Designing a minibinder against a Bacteroidales acyl-CoA thioester hydrolase

A phenylalanine on one of the target's helices stood out at this site, an aromatic ring among mostly charged and polar neighbors. The target was an acyl-CoA thioester hydrolase from Bacteroidales, and the binder had 77 residues. All structures here were modeled, so every effect on binding is a prediction rather than a measurement.

Target sequence: MQDMIFKHTLPVQLRFNDIDALGHVNNSIYFTFYDLGKARYFEDVKRSPINWNDADLVIANINANFLLPVFMHEKIAVQTATISIGNKSLKVAQRIINIETKEIKATCETILVGFDVKTSSAKEISDAWREAISFYEERDFSKKPQIRPE

Starting binder: SPEEEYNPLNIIFKQAVDLVFAIRNAKDPDEKKELLQIAKRFVEKAKERGITDEKIQFVLRVLKARAKENGIKLEGQ

Folding the sequences together gives this model.
Amino acid sequence: MQDMIFKHTLPVQLRFNDIDALGHVNNSIYFTFYDLGKARYFEDVKRSPINWNDADLVIANINANFLLPVFMHEKIAVQTATISIGNKSLKVAQRIINIETKEIKATCETILVGFDVKTSSAKEISDAWREAISFYEERDFSKKPQIRPE
Amino acid sequence: SPEEEYNPLNIIFKQAVDLVFAIRNAKDPDEKKELLQIAKRFVEKAKERGITDEKIQFVLRVLKARAKENGIKLEGQ
């Protein structure tokens, strides 16, 4: 996480209802920010609108750390990057930062699994997703066979 | 980094990626055909220049695959 390069940043807006009685952003609201960050990241990566009614990725695991509190007056953003892509899964790193101070407020790693809603089964991460993410991150996530030419 | 952004290979990479998405998102068959001809020229020009950069070669393979799917032959496939 510390040495991760984040090329995608989405400013997020705090609302009064996001704040608990202690003046801190509720921990559950962080996951809303992460969801917004992932949605915008994948739309920007694919360079096309994503039809969420045909969603083909589901969250299988979330590992989150809450490092510093976030207060109402802070200007914050969620940053998103892809760590790795397996056969039927991908791992995404995210963090919440203060835009002005650059402080890292929280971190999150999410595993998403390719999912076919019609068959209710896991499916491979498409070549289109692998290509788009690879171009955006400038890393090769493709699954090209080394022996078989095209 | 500012030095990477002025690198001619980085510019070529970005142009190739833009072309992949333009082809993928084109809905007009005539526009898509024109974009695929541009892709053919792009791949040929990259071969003439002897470009071996791994990022560019990856995108060139994707461009070649899109042309093949649409019945357009590119040299060096």
């Amino acid at each position: 996480m510390q040495d991760m390069i984040f090329k995608h940043t989405l400013p997020v807006q705090l609302r009064f209802n996001d704040i608990d009685a202690l003046g801190h952003v509720n921990n559950s609201i962080y996951f809303t920010f992460y969801d917004l960050g992932k949605a915008r990241y994948f739309e920007d990566v694919k360079r096309s609108p994503i039809n969420w009614n045909d969603a083909d990725l589901v969250i299988a695991n979330i590992n989150a750390n809450f490092l510093l509190p976030v207060f109402m007056h802070e200007k914050i953003a969620v940053q998103t990057a892809t760590i790795s892509i397996g056969n039927k899964s991908l791992k995404v790193a995210q963090r919440i930062i203060n835009i002005e101070t650059k402080e890292i407020k929280a971190t999150c790693e999410t595993i998403l699994v390719g999912f076919d809603v019609k068959t209710s089964s896991a499916k491979e991460i498409s070549d289109a997703w692998r290509e788009a993410i690879s171009f955006y991150e400038e890393r090769d996530f493709s699954k090209k066979p080394q022996i078989r030419p095209e | 980094s500012p030095e990477e952004e002025y690198n001619p290979l980085n510019i070529i990479f970005k142009q190739a990626v833009d072309l992949v998405f333009a082809i993928r998102n084109a809905k007009d068959p005539d526009e898509k055909k024109e974009l695929l001809q541009i892709a053919k020229r792009f791949v040929e020009k990259a071969k003439e220049r002897g470009i071996t950069d791994e990022k560019i070669q990856f995108v060139l393979r994707v461009l070649k695959a899109r042309a093949k799917e649409n019945g357009i032959k590119l040299e060096g496939q």

That phenylalanine was Phe135. Around it lay the target's Lys46, Arg47, Glu131, Ala132, Ser134, Glu138, Asp140 and Ser142, which the binder faced with its first and third helices. Each round mutated the template, meaning the best binder so far, and was judged against it.

Round 1 was F21Q+N25Q. The binder's Phe21 had rested against the target's Lys46, Arg47, Ala132 and Phe135, while Asn25 hydrogen-bonded to the Arg47 backbone. The variant ranked far worse and could not be placed reliably on the target. Glutamine probably made a poor substitute for a ring with so many neighbors, though the two mutations were not separated.

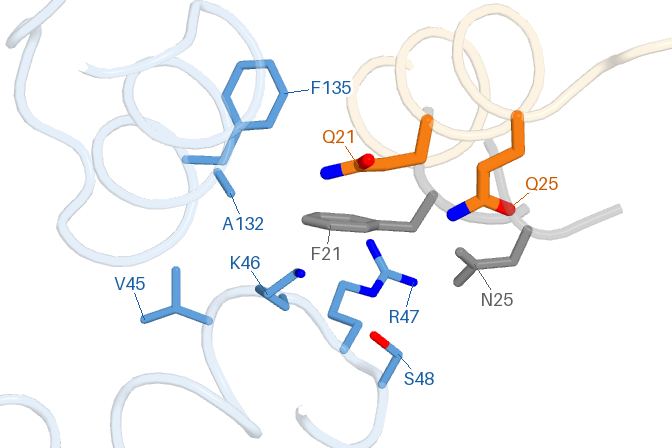
F21Q+N25Q near the target's Lys46, Arg47, Ala132 and Phe135, with old side chains in gray, new ones in orange and target residues in blue. The close-ups each come from a single predicted structure, whose polar contacts are dashed; the text follows the consensus of the predictions, so the two can differ.

Round 2 tried F13Y+K14Q+N25D. Besides Asn25, this replaced Phe13, which lay against the target's Glu138, and Lys14, which had no lasting contact. Predicted binding was essentially unchanged. Tyr13 added a hydrogen bond to the Phe135 backbone, Gln14 grazed Arg47 and Glu138, and Asp25 let go of the target. The binder's Arg24 traded its salt bridge with Glu131 for hydrogen bonds to the backbone of Lys46 and Arg47, and Phe21 lost touch with Lys46. Gains and losses may have canceled, and the template stayed.

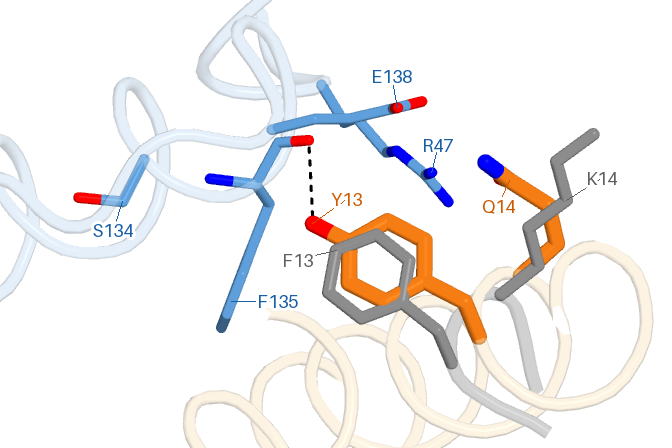
F13Y and K14Q beside the target's Arg47, Phe135 and Glu138.

Round 3 was E3S+F13Y+A65L, in which only Phe13, next to Glu138, had been a contact. It scored about level with the template and was not kept. Tyr13 again bonded to the Phe135 backbone, while Ser3 and Leu65 stayed clear of the target. The extra bond was evidently no guarantee of a gain.

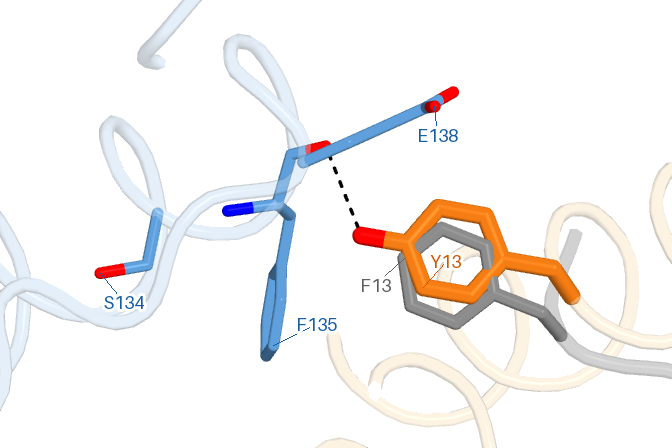
F13Y with the target's Ser134, Phe135 and Glu138.

In round 4, R24D+N25D replaced the arginine paired with the target's Glu131 and the asparagine bonded to Arg47. This was predicted to impair binding severely, and no dependable complex emerged. Since Asp25 had been tolerated in round 2, the likelier culprit was Asp24, which would put a negative charge near a glutamate.

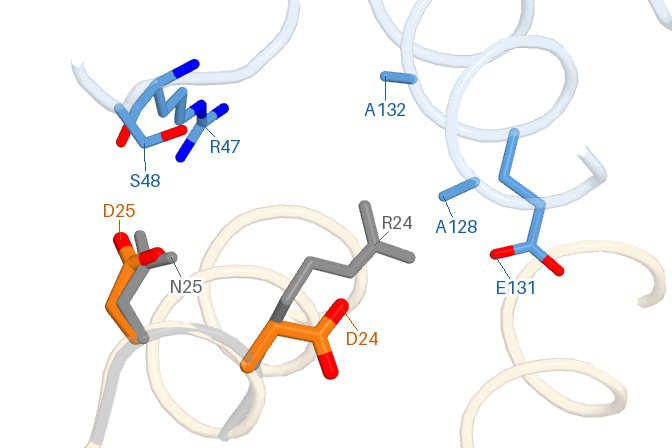
R24D+N25D laid onto the template's pose, near the target's Arg47 and Glu131.

Round 5 combined N10R+F21Y+R61M. Asn10 had been off the interface, Phe21 sat between the target's Arg47 and Phe135, and Arg61 only brushed Asp140. The variant ranked worse, with an uncertain placement. The spot around Phe21 may have had no room for a hydroxyl, but either other mutation could have contributed.

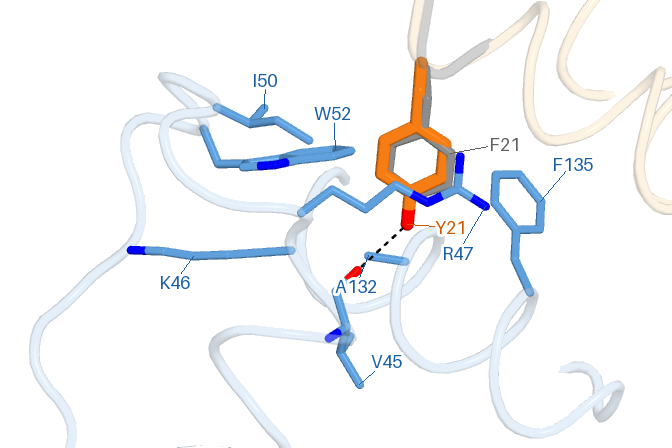
F21Y among the target's Lys46, Arg47, Ala132 and Phe135.

Round 6, F13N+V17A+D18E, changed three contacts on the first helix: Phe13 with the target's Glu138, Val17 with Phe135, and the Asp18 salt bridge with Arg47. It was expected to be a much weaker binder, and its position was unresolved. Shrinking two hydrophobic side chains while lengthening the acid plausibly spoiled the fit.

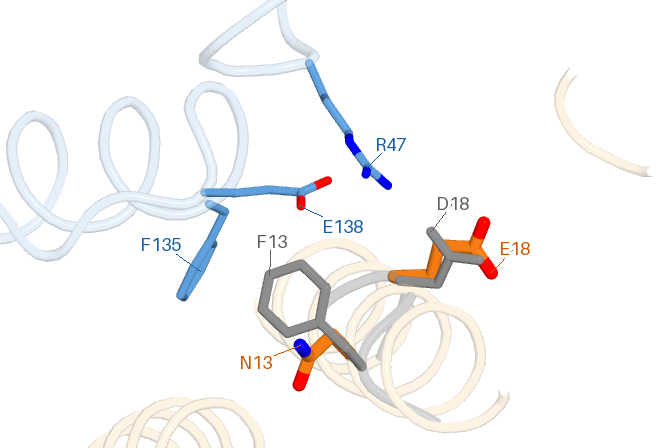
F13N and D18E laid onto the template's pose, by the target's Arg47, Phe135 and Glu138.

Round 7 paired N10Q+V17A, altering a loop residue with no steady partner and the valine against the target's Phe135. It scored below the template and gave no trustworthy pose. As Val17 was the only contact changed, losing its two methyl groups beside the ring was the simplest explanation.

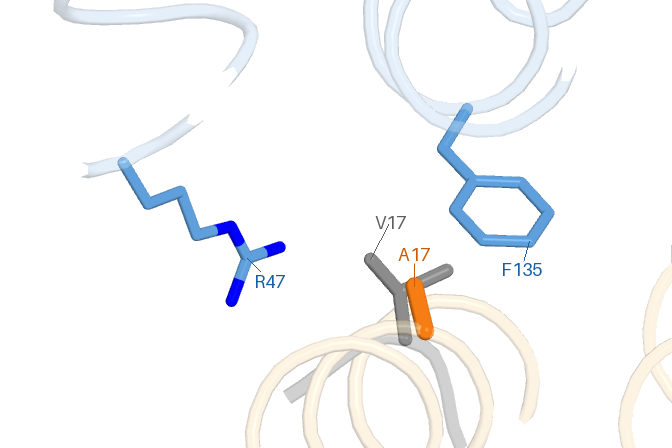
V17A next to the target's Arg47 and Phe135.

Round 8 made the conservative pair D18N+R24K, at the salt bridges to the target's Arg47 and Glu131. The result ranked worse, without a convincing docked structure. Asparagine lacks the charge, and lysine is shorter than arginine and offers fewer hydrogen bonds, so either could have mattered.

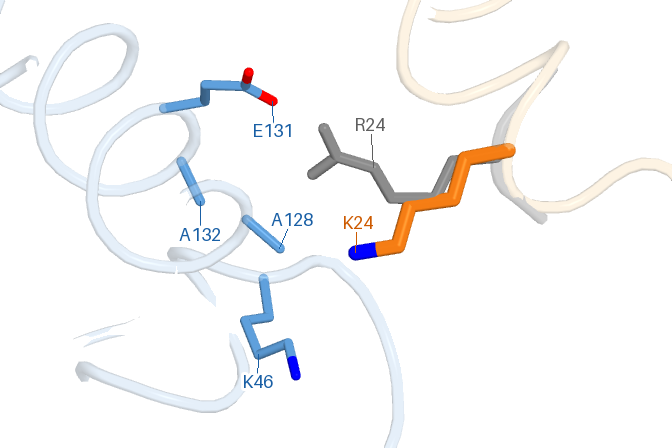
R24K laid onto the template's pose, near the target's Lys46 and Glu131.

Round 9 moved to the third helix with F58W+R66M. Phe58 had spanned the target's Glu131, Ser134, Phe135, Asp140 and Ser142, and Arg66 formed a salt bridge with Glu131. The pair was predicted to impair binding, and left the pose in doubt. Tryptophan may have been too bulky, and methionine could not replace the ion pair.

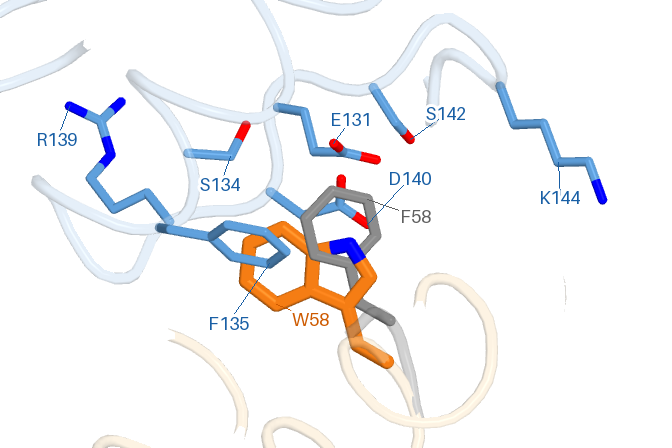
F58W with the target's Glu131, Ser134, Phe135, Asp140 and Ser142.

Round 10 was V20Q+F21Y, at two residues that both touched the target's Phe135. It scored far below the template, with no reliable binding mode. Both mutations brought polar groups toward the ring, which probably favored nonpolar neighbors.

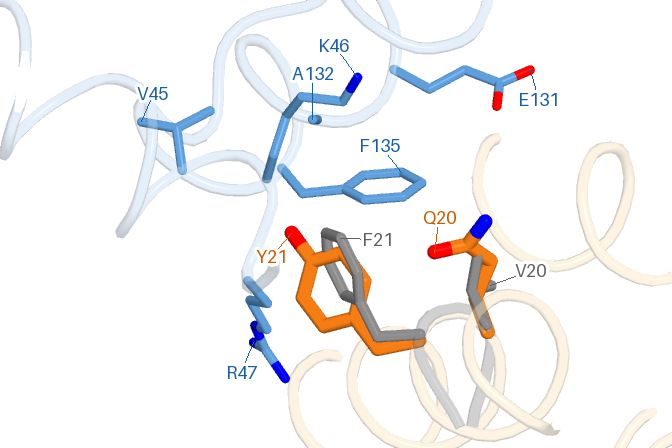
V20Q+F21Y laid onto the template's pose, around the target's Arg47, Ala132 and Phe135.

Round 11 took F13Y+N25D alone, replacing the ring by the target's Glu138 and the hydrogen bond to Arg47. This ranked better and became the template. As in round 2, Tyr13 bonded to the Phe135 backbone, Asp25 made no steady contact, Phe21 left Lys46, and Arg24 switched from Glu131 to the Lys46 and Arg47 backbone. The new hydrogen bonds may have outweighed the losses. Round 2 differed only by K14Q, which suggested that the glutamine had masked the gain.

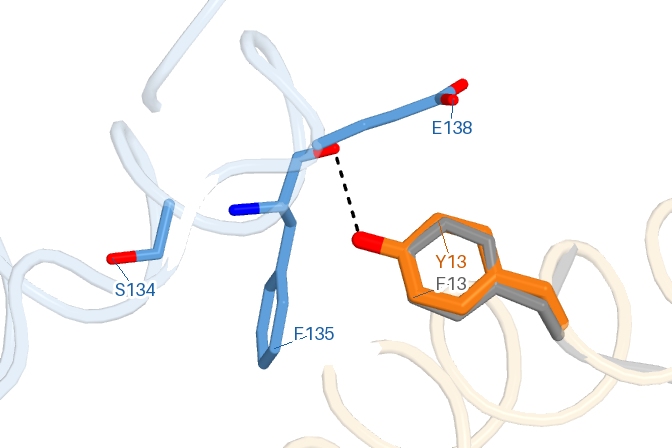
F13Y alongside the target's Ser134, Phe135 and Glu138.

Round 12 tested K14Q+R49E+T52N, three binder positions with no persistent target contact. The variant was expected to be a weaker binder. Gln14 again just skimmed Arg47 and Glu138, and the other two touched nothing. The contacts did not explain the drop, though it fitted the earlier hint against K14Q.

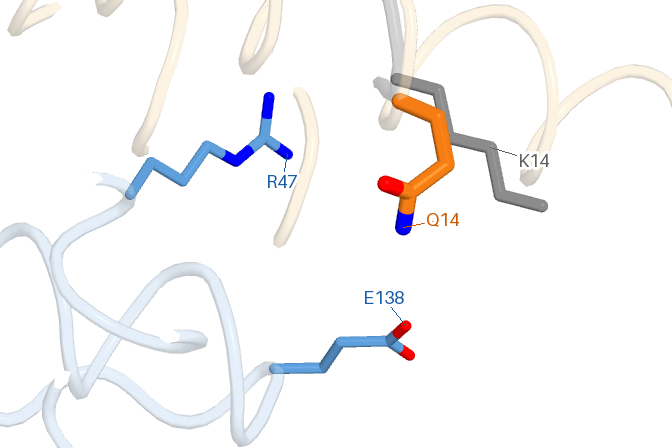
K14Q near the target's Arg47 and Glu138.

Round 13 introduced F58K+R61K. Phe58 covered the patch around the target's Phe135, and in this template Arg61 formed a salt bridge with Asp140. The variant ranked far worse and could not be docked with confidence. Although acidic residues were nearby, lysine presumably could not stand in for the broad, flat ring.

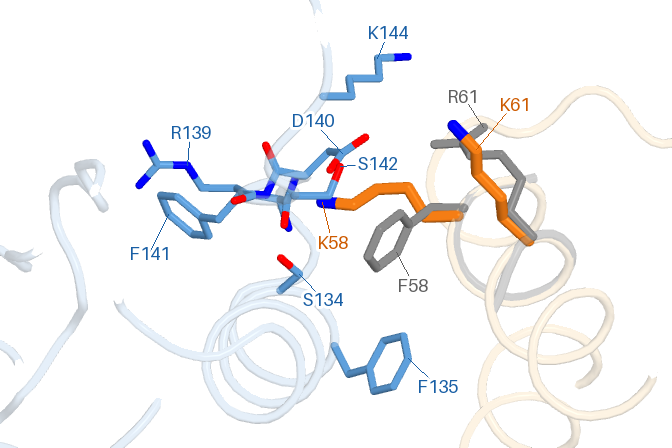
F58K+R61K laid onto the template's pose, by the target's Ser134, Phe135, Asp140 and Ser142.

Round 14 was A16L+V20A+E75P, of which only Val20 had met the target, at Phe135. It was predicted to improve binding and was carried forward. Ala20 still touched the ring, while Leu16 and Pro75 made no steady contact. A small nonpolar residue was apparently enough at position 20, but the contacts did not show where the gain came from.

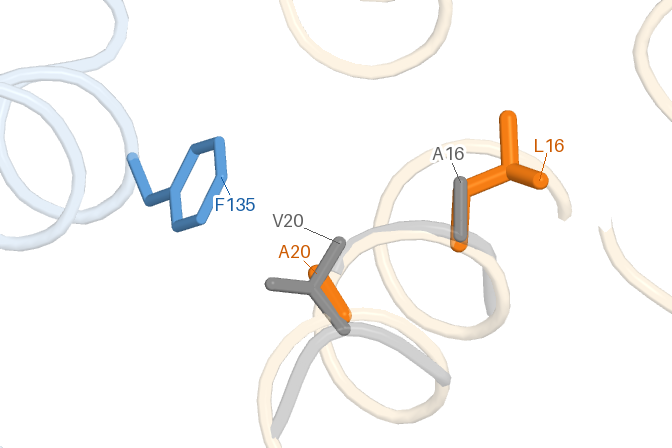
V20A and A16L with the target's Phe135.

Round 15 tried Y13L+F58I+R66F. Tyr13 had held the target's Phe135 backbone and Glu138, Phe58 lay across Ser134, Phe135, Asp140 and Ser142, and Arg66 paired with Glu131. It scored far below the template, and its placement was unreliable. Giving up two rings, a hydrogen bond and a salt bridge together was probably too much.

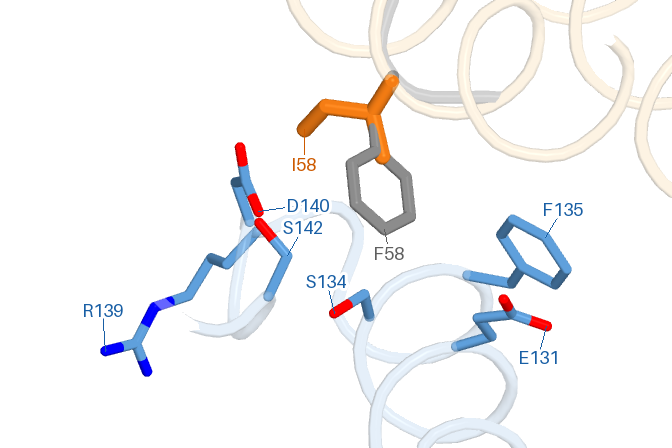
F58I laid onto the template's pose, near the target's Glu131, Ser134, Phe135 and Asp140.

In round 16, L9D+I12S changed two hydrophobic residues in the loop before the first helix, neither in steady contact with the target. The variant was expected to be a much stronger binder and became the template. Asp9 and Ser12 also stayed off the target, but Tyr13 now leaned on Phe135 as well as bonding to its backbone. Aspartate and serine often stabilize the start of a helix, so they may have helped seat Tyr13, though the contacts alone hardly accounted for so large a gain.

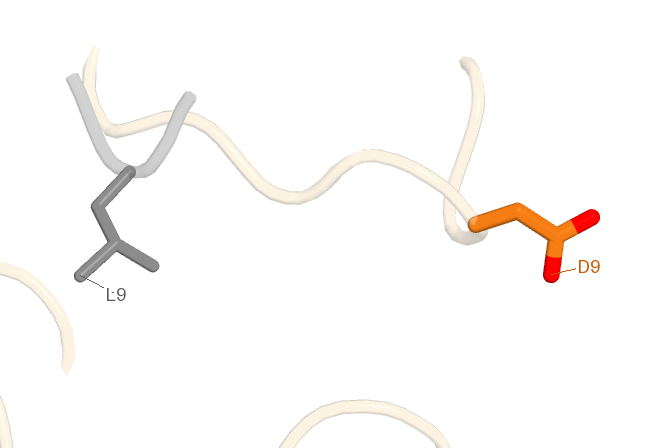
L9D with the old binder laid onto the new pose, and no target residue close enough to draw.

Round 17 was Y13L+V17D, at the tyrosine touching the target's Phe135 and Glu138 and the valine against Phe135. It ranked far worse, with no credible pose. Leucine had no hydroxyl to offer, and aspartate likely forced a charge against the ring.

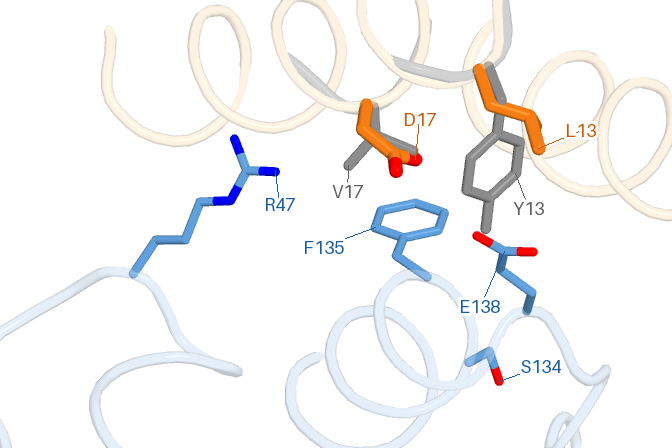
Y13L+V17D laid onto the template's pose, beside the target's Arg47, Phe135 and Glu138.

The best design was the round 16 template, carrying L9D+I12S+F13Y+A16L+V20A+N25D+E75P. It ranked far better than the start, with a confidently modeled interface.

Final binder: SPEEEYNPDNISYKQLVDLAFAIRDAKDPDEKKELLQIAKRFVEKAKERGITDEKIQFVLRVLKARAKENGIKLPGQ

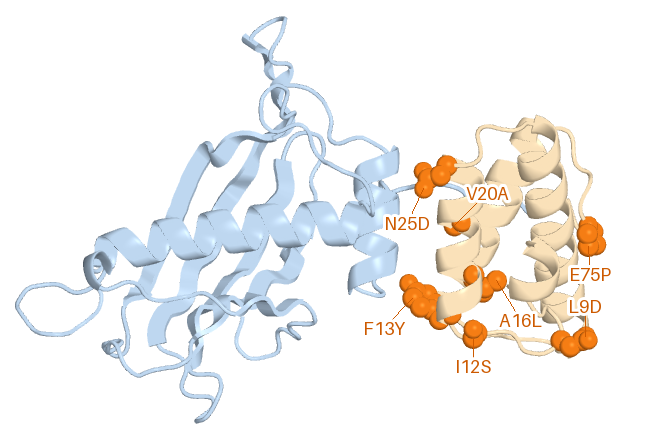
The final complex, with the target in pale blue, the binder in pale orange and side chains that differ from the start as orange spheres.

The predictions favored a nonpolar cradle for the target's Phe135, built from the binder's Val17, Ala20, Phe21, Phe58, Val59 and Val62, with Tyr13 adding both a ring and a backbone hydrogen bond. Around it they favored complementary charges: the binder's Asp18 to the target's Arg47, Lys55 to Glu138, Arg61 to Asp140 and Arg66 to Glu131, with Arg24 reaching the Lys46 and Arg47 backbone. Small polar residues at binder positions 9 and 12 were favored as a pair. Because mutations always came in groups, the cautions are less certain for any single position. The models argued against polar or charged residues at 17 and 20, shrinking Val17, replacing Phe21 or Phe58 even with other aromatics, losing the ring at 13, and disturbing the charged residues around the edge.